The target is ThiS, a small bacterial protein involved in thiamine biosynthesis. The site is a positively charged loop together with the helices and strands around it, and the binder is an antibody Fv.

Target sequence: MHVIVNGTCHEFDTNTNLQQLLEWLKIAKGRIAIELNGEIVPKSQFYQQQLNSGDKIEIVQAIGGG

Starting design: VH: EVQLVESGGGLVQPGGSLRLSCAASGFTDTDYIVNWVRQAPGKGLEWVGQIRAYGDVSTTHYAESVKGRFTISRDDSKNSLYLQMNSLKTEDTAVYYCARSGIWDPDKYYWGQGTTVTVSS VL: DIVMTQTPLSLSVTPGQPASISCKSSQSLQNILNVNSLNWVLQKPGQSPQRLIYEASNRQSGVPDRFSGSGSGTDFTLKISRVEAEDVGVYYCMQDYDLVTFGQGTKLEIK

A model of the two together, with the target as the first chain:
Amino acid sequence: MHVIVNGTCHEFDTNTNLQQLLEWLKIAKGRIAIELNGEIVPKSQFYQQQLNSGDKIEIVQAIGGG
Amino acid sequence: EVQLVESGGGLVQPGGSLRLSCAASGFTDTDYIVNWVRQAPGKGLEWVGQIRAYGDVSTTHYAESVKGRFTISRDDSKNSLYLQMNSLKTEDTAVYYCARSGIWDPDKYYWGQGTTVTVSS
Amino acid sequence: DIVMTQTPLSLSVTPGQPASISCKSSQSLQNILNVNSLNWVLQKPGQSPQRLIYEASNRQSGVPDRFSGSGSGTDFTLKISRVEAEDVGVYYCMQDYDLVTFGQGTKLEIK
Repeated sequence: MHVIVNGTCHEFDTNTNLQQLLEWLKIAKGRIAIELNGEIVPKSQFYQQQLNSGDKIEIVQAIGGG
Repeated sequence: EVQLVESGGGLVQPGGSLRLSCAASGFTDTDYIVNWVRQAPGKGLEWVGQIRAYGDVSTTHYAESVKGRFTISRDDSKNSLYLQMNSLKTEDTAVYYCARSGIWDPDKYYWGQGTTVTVSS
Repeated sequence: DIVMTQTPLSLSVTPGQPASISCKSSQSLQNILNVNSLNWVLQKPGQSPQRLIYEASNRQSGVPDRFSGSGSGTDFTLKISRVEAEDVGVYYCMQDYDLVTFGQGTKLEIK
């Protein structure tokens, strides 16, 4: 399965969820915001969000307090 | 406000077992990492293992020196984590700390006071 | 395992003078967001450890601004602009990029 993360293609096994992807990329921490195919994904949904081939993920680091 | 308290340390013979507790109070986050870190007398800090919690889901990892002997578990009803230490060796003698961070707020980082484990015959 | 190497292993500093501690990792600690998972931890005599710096350069809340961290990739530095008596203790760099490992520690003393 191919997923595009901040414009870079990454290959994974099938049945990967968003949380697993973030952990594999070493970005599953800190003040981050995530868009999947143009839609915000709340952190509480990362484990339920299944990924499909061709999904586009935009990850930004939020500045400021928690 | 927030507090981490380790307990369960003591004197034990080689080959023995001991269970340490890390009791958490005042925390509201559901997504956190707790690292167990130890310090042998007169030595530096050494990572022992961690638990990463995302709500009800958690994963554990261990240093090679303790893998297969130590197990981290959680009891959410008591807001506590446990370090089960089996087949203890004299080199496991140390002060044991738990350190907790919020996964999504990196400025939230807390250490307990430590609990002392002595393994000697 | 990522190996963390600190230099020097001990420092003796006159109050009011600067101090600098180096930390080198066996592999890059930088992720695709350019975040470096490098922390500085201080253990004062008889106390639990406390974190001073996270993500290489961010001061923990409550840490005086005389402490600063810098560096990226494999090379990191902690600086104390003016050492005070309360700064004595052992300083550790700690990576949390892939699990956790500590440097050997740098003992800071006042002379």

Every structure and binding effect here is computed; none comes from a measurement. Residues are numbered sequentially along each chain, without an antibody numbering scheme.

In the starting model, heavy-chain CDR-H3 lies along the target loop that runs from Lys26 to Arg31, while CDR-H2 meets target Gln19, Glu23 and Tyr47. Light-chain CDR-L1 and CDR-L3 cover target Lys26, Ile27, Lys29 and Ile59. Each mutant is built on the best design so far and compared with it.

Problem: If you try light-chain V35I, what do you expect for binding?

Solution: Essentially no predicted change. In CDR-L1, valine only grazes target Gln61, whereas isoleucine, one carbon larger, rests against it. That small gain brings no clear benefit, and heavy-chain Tyr54 also stops packing against target Glu23. The starting design stays.

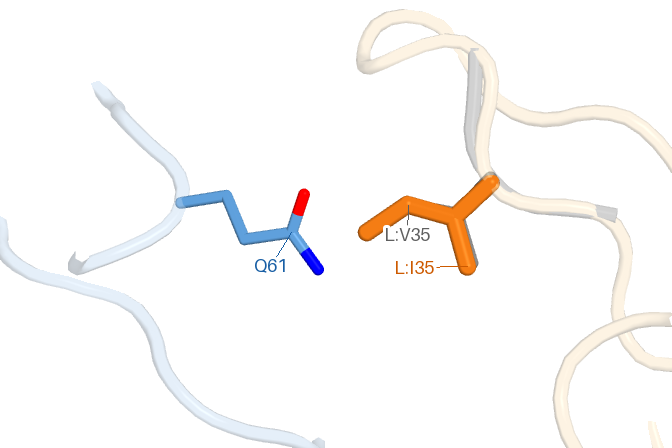
Light-chain V35I beside target Gln61, with the old side chain in gray, the new one in orange and the target in blue. Only one of the repeated predictions is pictured each time, with dashes for its possible hydrogen bonds; only those that persist from model to model count as bonds in the text.

Problem: Does heavy-chain D56P+P106D+Y109E with light-chain V35I hurt binding?

Solution: No, it is predicted to help, and all four edits carry forward. Heavy-chain Pro106 lies against target Gly30 and Arg31, while its aspartate replacement only brushes Lys29 and Gly30. Heavy-chain positions 56 and 109 have no lasting target contact before or after. Light-chain Ile35 again meets target Gln61. Extra negative charge in CDR-H3 may suit the basic loop, but no single edit can take the credit.

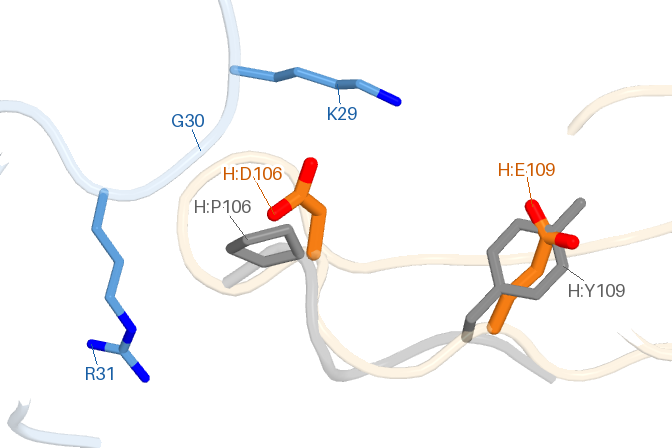
Heavy-chain P106D+Y109E, shown with target Lys29, Gly30 and Arg31.

Problem: Does heavy-chain I33P+R52K with light-chain L33V leave binding unchanged?

Solution: No, predicted binding goes down. Heavy-chain Pro33 loses isoleucine's contact with target Lys29, and heavy-chain Lys52 trades arginine's hydrogen bond to the target Ala28 backbone for a salt bridge with Glu23. The shorter light-chain Val33 keeps target Ile59 but misses Ile27. Each edit gives up a hold on the loop, which may explain the decline.

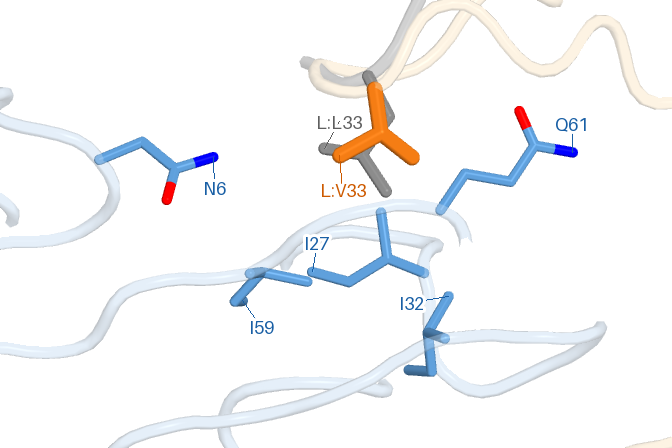
Light-chain L33V near target Ile27, Ile59 and Gln61.

Problem: What would you anticipate from heavy-chain V57Y+W104N with light-chain I32K+D96Q?

Solution: A large predicted decline. The mutant cannot be placed reliably on the target, so only the old contacts offer clues. Heavy-chain Trp104 sits among target Ala28, Lys29, Ile32, Lys43 and Phe46, and heavy-chain Val57 touches target Tyr47. Light-chain Ile32 meets target Ile27, while light-chain Asp96 pairs with target Lys29. Removing so much nonpolar surface along with a charge pair plausibly undoes the interface.

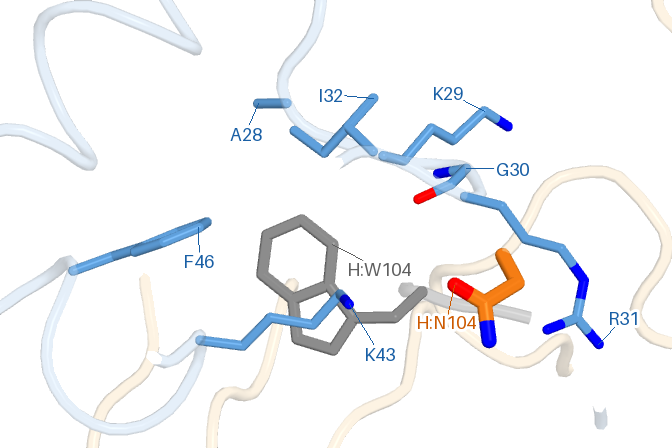
Heavy-chain W104N, overlaid on the earlier design's pose, with target Ala28, Lys29, Ile32, Lys43 and Phe46.

Problem: Would heavy-chain V57Y with light-chain N31I+Y97R+D98E weaken binding?

Solution: Yes, modelled binding suffers. Light-chain Ile31 cannot make asparagine's hydrogen bond to the target Lys26 backbone. Light-chain Arg97 hardly reaches that lysine, where tyrosine lies against it, perhaps because like charges repel. Light-chain Glu98 keeps the salt bridge to the same lysine, and heavy-chain Tyr57 still meets target Tyr47. Each edit's share of the loss is unresolved.

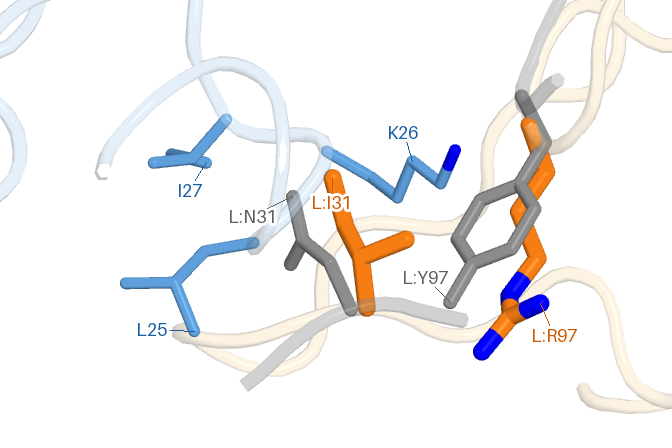
Light-chain N31I+Y97R beside target Leu25, Lys26 and Ile27.

Problem: Does binding stay the same with heavy-chain V57Y+D106Y and light-chain N31Y?

Solution: No, predicted binding drops sharply. Heavy-chain Tyr106 and light-chain Tyr31 both settle against target Lys29, while heavy-chain Tyr57 stays on target Tyr47. However, the hydrogen bond from light-chain Asn31 to target Lys26 disappears, as does a negative charge near the loop. Target Lys29 may prefer acidic neighbours to bulky rings, although these edits are not tested separately.

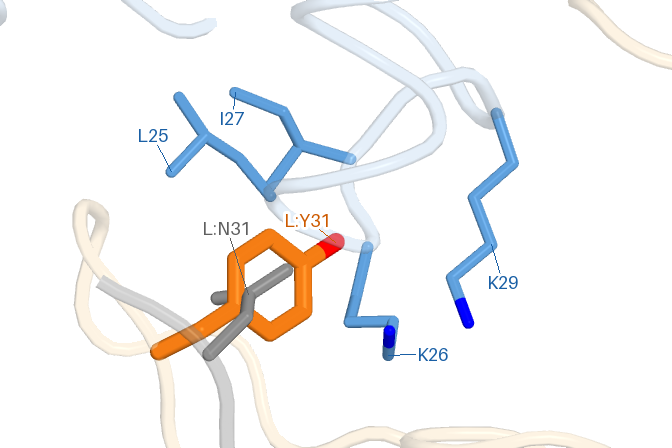
Light-chain N31Y with target Lys26, Ile27 and Lys29.

Problem: If you try heavy-chain Y54R, what happens to binding?

Solution: Essentially nothing, according to the prediction, so the edit is not kept. This CDR-H2 tyrosine hydrogen-bonds to target Gln19 and Glu23. Arginine keeps the bond to Gln19, reaches the target Lys43 backbone and leans on target Tyr47. The new contacts seem to compensate for those lost.

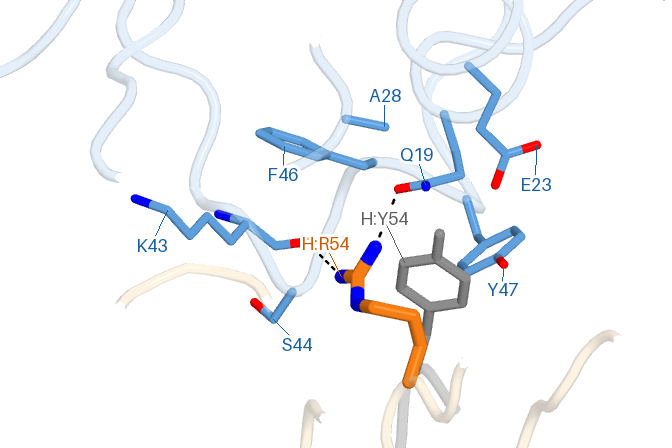
Heavy-chain Y54R among target Gln19, Glu23, Lys43 and Tyr47.

Problem: Does heavy-chain G102D+I103M with light-chain Y97F harm binding?

Solution: No, computed binding improves, and this becomes the best design so far. Heavy-chain Met103, like isoleucine, touches target Lys29 and bonds backbone to backbone with Gly30. Light-chain Phe97 keeps its ring against target Lys26, and heavy-chain position 102 still has no persistent contact. Elsewhere, heavy-chain Pro56 gains target Tyr47, but hydrogen bonds to target Gln19 and Lys26 vanish. The contacts do not clearly explain the gain; the added negative charge may act at a distance.

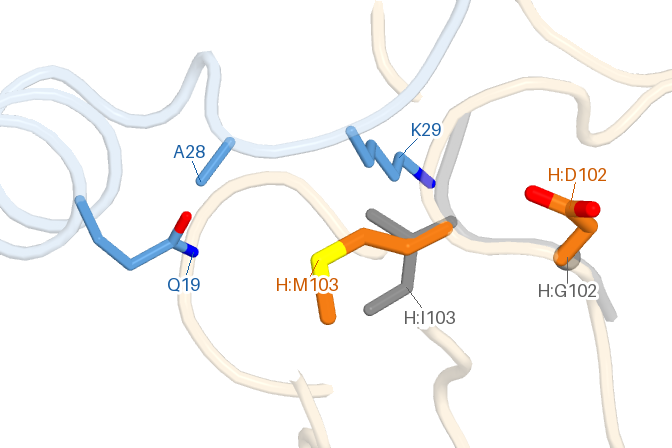
Heavy-chain G102D+I103M, shown with target Gln19, Ala28 and Lys29.

Problem: Does light-chain D98E leave binding unchanged?

Solution: Yes, it is predicted to be about the same. The longer glutamate packs less against target Lys26 but preserves the salt bridge, suggesting that either acid serves at this CDR-L3 position. Aspartate stays.

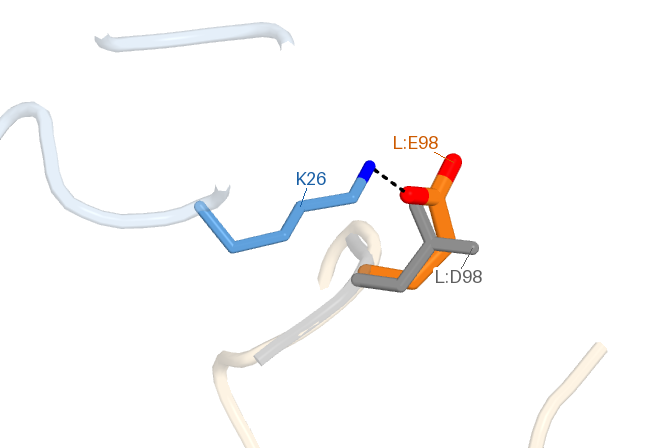
Light-chain D98E next to target Lys26.

Problem: What outcome would you expect from light-chain L33H?

Solution: A steep decline in predicted binding. This CDR-L1 leucine rests on target Ile59 and Val60, whereas histidine touches Ile59 and Gln61. Contact persists, but a flat, polar ring is probably a poor substitute for a branched hydrocarbon on this nonpolar patch.

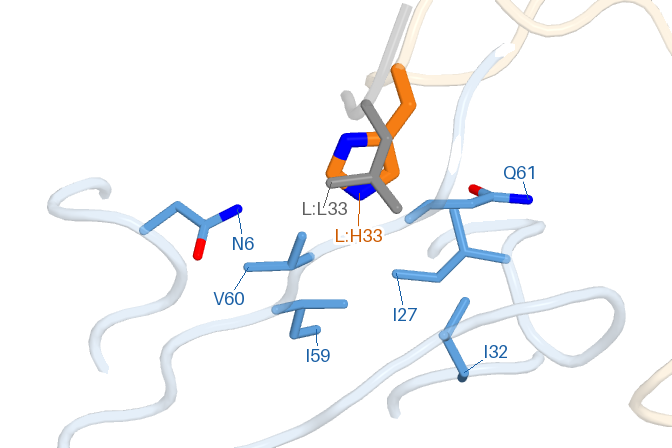
Light-chain L33H near target Ile59, Val60 and Gln61.

Problem: Does heavy-chain W104F hurt binding?

Solution: Yes, binding is expected to weaken. The CDR-H3 tryptophan spans target Gln19, Ala28, Lys29, Ile32, Lys43 and Phe46, while phenylalanine retains only Lys43 and Phe46. Heavy-chain Arg52 also loses its bond to target Ala28. The smaller ring appears unable to bridge the helix and the loop.

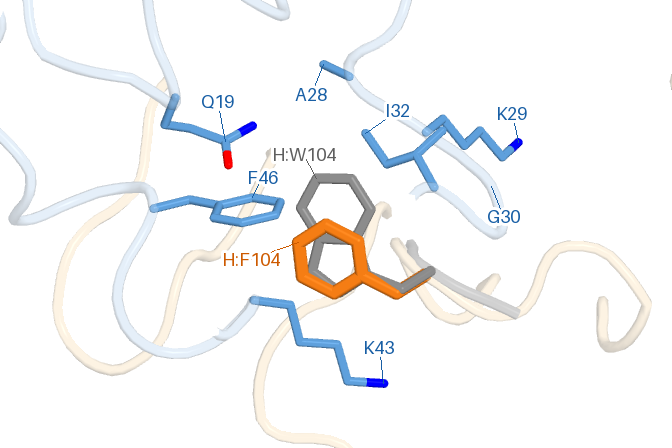
Heavy-chain W104F among target Gln19, Ala28, Lys29, Ile32, Lys43 and Phe46.

Problem: Is binding unaffected by light-chain S37Q?

Solution: No, predicted binding goes up, and the edit joins the best design so far. Serine and glutamine both merely skim target Lys29, so the local contacts offer no explanation. Across the interface, heavy-chain Tyr54 and Thr59 now pack against target Glu23, with Thr59 also forming a hydrogen bond, while some other packing is lost. A small shift of the whole Fv may be responsible.

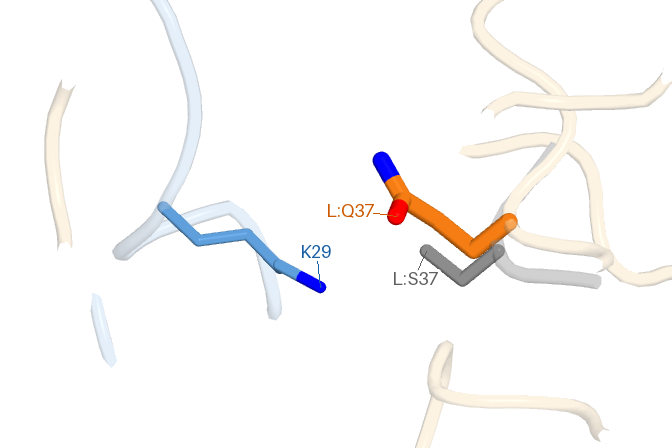
Light-chain S37Q beside target Lys29.

Problem: If you try heavy-chain R52K with light-chain D96G+F97D, what do you anticipate?

Solution: A decline in modelled binding. Heavy-chain Lys52 lacks arginine's bond to the target Ala28 backbone, and light-chain Gly96 cannot form a salt bridge with target Lys29. Light-chain Asp97 still touches target Lys26, but light-chain Asp98 now lies near target Glu23, a like charge. Lost pairing and new repulsion could both contribute.

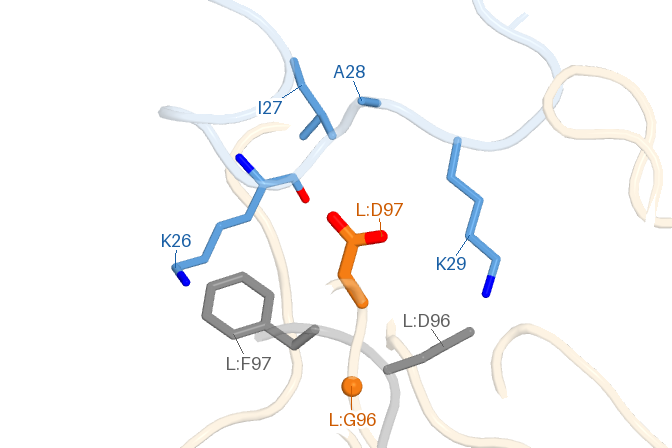
Light-chain D96G+F97D along target Lys26, Ile27, Ala28 and Lys29.

Problem: Would heavy-chain P56M+T59H+D107W with light-chain N31D impair binding?

Solution: Yes, predicted binding suffers. Heavy-chain Trp107 replaces a salt bridge to target Arg31 with simple packing, and heavy-chain Met56 loses target Tyr47. Heavy-chain His59 still hydrogen-bonds to target Glu23 but no longer packs against it. Light-chain Asp31 stays on target Ile27. The missing charge pair is a plausible cause, though only one of several.

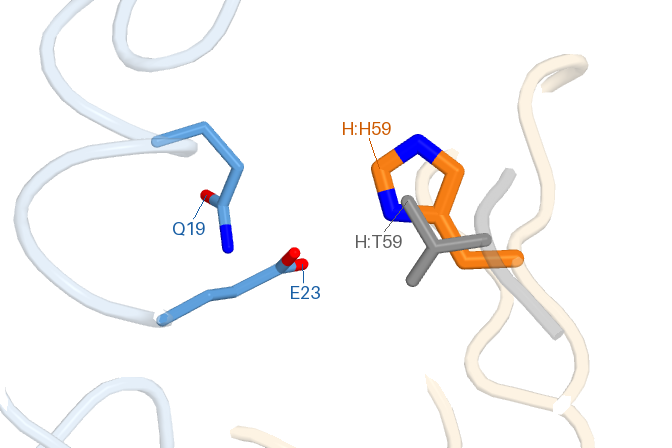
Heavy-chain T59H with target Gln19 and Glu23.

Problem: Does heavy-chain G55D with light-chain I32F+N36D+Q37D leave binding where it is?

Solution: No, computed binding falls. Light-chain Phe32 extends beyond target Leu25 and Ile27 to Val5, Asn6 and His10, and light-chain Asp37 gains a salt bridge with target Lys29. Heavy-chain Asp55 only grazes target Tyr47, and light-chain Asp36 finds no steady partner. Meanwhile, heavy-chain Thr59 lets go of target Glu23. That loss or crowding among the acids might outweigh the gains, but the contacts alone do not settle it.

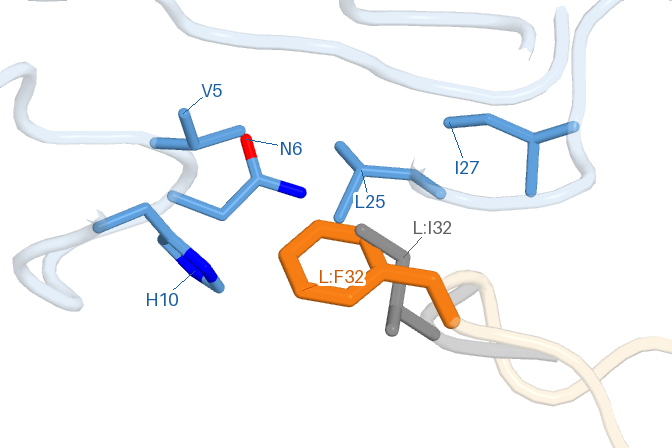
Light-chain I32F among target Val5, Asn6, His10, Leu25 and Ile27.

Problem: What would you predict for heavy-chain W104Y?

Solution: A large decline in expected binding. Tyrosine keeps the backbone hydrogen bond to target Arg31 and the packing on Lys43 and Phe46, but loses Ala28, Lys29 and Ile32. As with phenylalanine, a single ring seems too small, and the hydroxyl may be costly to bury.

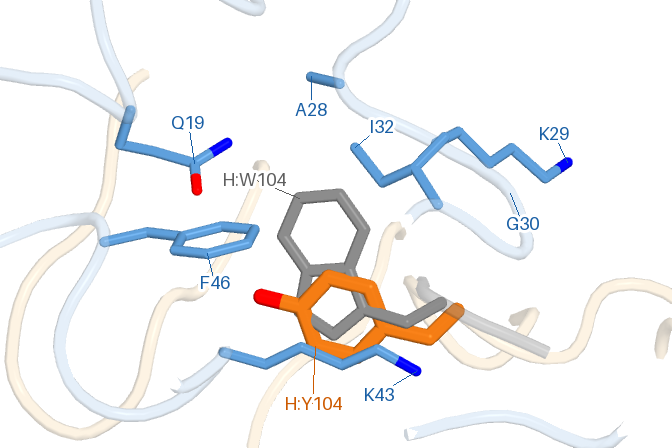
Heavy-chain W104Y with target Ala28, Lys29, Ile32, Lys43 and Phe46.

Problem: Does heavy-chain W104M hurt binding?

Solution: Yes, predicted binding suffers badly. Of tryptophan's target partners, methionine keeps only Lys43, and even the backbone bond to Arg31 goes. Heavy-chain Arg52 also releases target Ala28. Being nonpolar is apparently insufficient here without the broad, rigid indole ring.

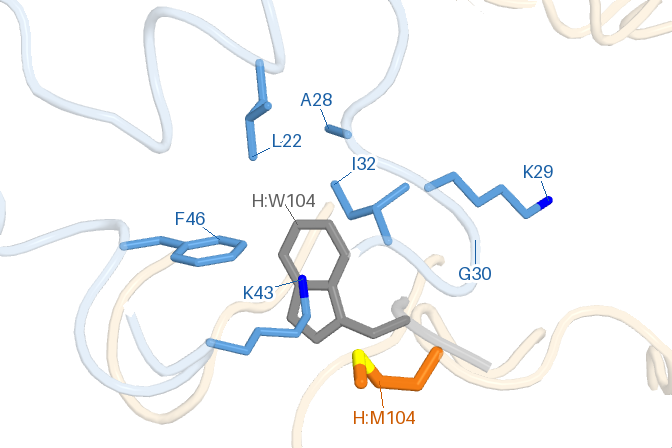
Heavy-chain W104M with target Ala28, Lys29, Ile32, Lys43 and Phe46.

The best design overall carries heavy-chain D56P+G102D+I103M+P106D+Y109E and light-chain V35I+S37Q+Y97F. It is predicted to bind far better than the starting design, and its interface is modelled with confidence.

Final design: VH: EVQLVESGGGLVQPGGSLRLSCAASGFTDTDYIVNWVRQAPGKGLEWVGQIRAYGPVSTTHYAESVKGRFTISRDDSKNSLYLQMNSLKTEDTAVYYCARSDMWDDDKEYWGQGTTVTVSS VL: DIVMTQTPLSLSVTPGQPASISCKSSQSLQNILNINQLNWVLQKPGQSPQRLIYEASNRQSGVPDRFSGSGSGTDFTLKISRVEAEDVGVYYCMQDFDLVTFGQGTKLEIK

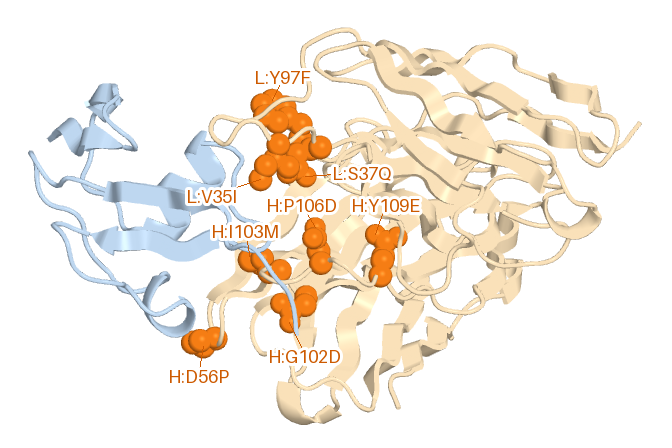
The whole final complex, with the target in pale blue, the binder in pale orange and the side chains that differ from the start as orange spheres.

The predictions most clearly favor two nonpolar anchors, both supported by single edits. Heavy-chain position 104 wants tryptophan, which reaches from target Ala28 and Lys29 across Ile32 to Lys43 and Phe46; phenylalanine, tyrosine and methionine all fall short. Light-chain position 33 is much better served by leucine than by histidine against target Ile59.

Around these anchors, the predictions favor acids facing the basic loop. In the final model, heavy-chain Asp105 and Asp107 pair with target Arg31, while heavy-chain Asp106 and light-chain Asp96 pair with target Lys29. Heavy-chain Arg52, bonded to the target Ala28 backbone, and an aromatic ring at light-chain position 97, against target Lys26, also look worth keeping. These preferences are less certain because they rest on modelled contacts and combined edits. Glutamine at light-chain position 37 helps on its own, perhaps indirectly. There is some freedom at heavy-chain position 54 (tyrosine or arginine) and light-chain positions 35 (valine or isoleucine) and 98 (either acid).

The predictions argue against shrinking the tryptophan, making the leucine anchor polar or giving up the salt bridges to the loop. They also caution against assuming that more acids or more contacts must help, since a mutant can gain both and still be predicted to bind less well.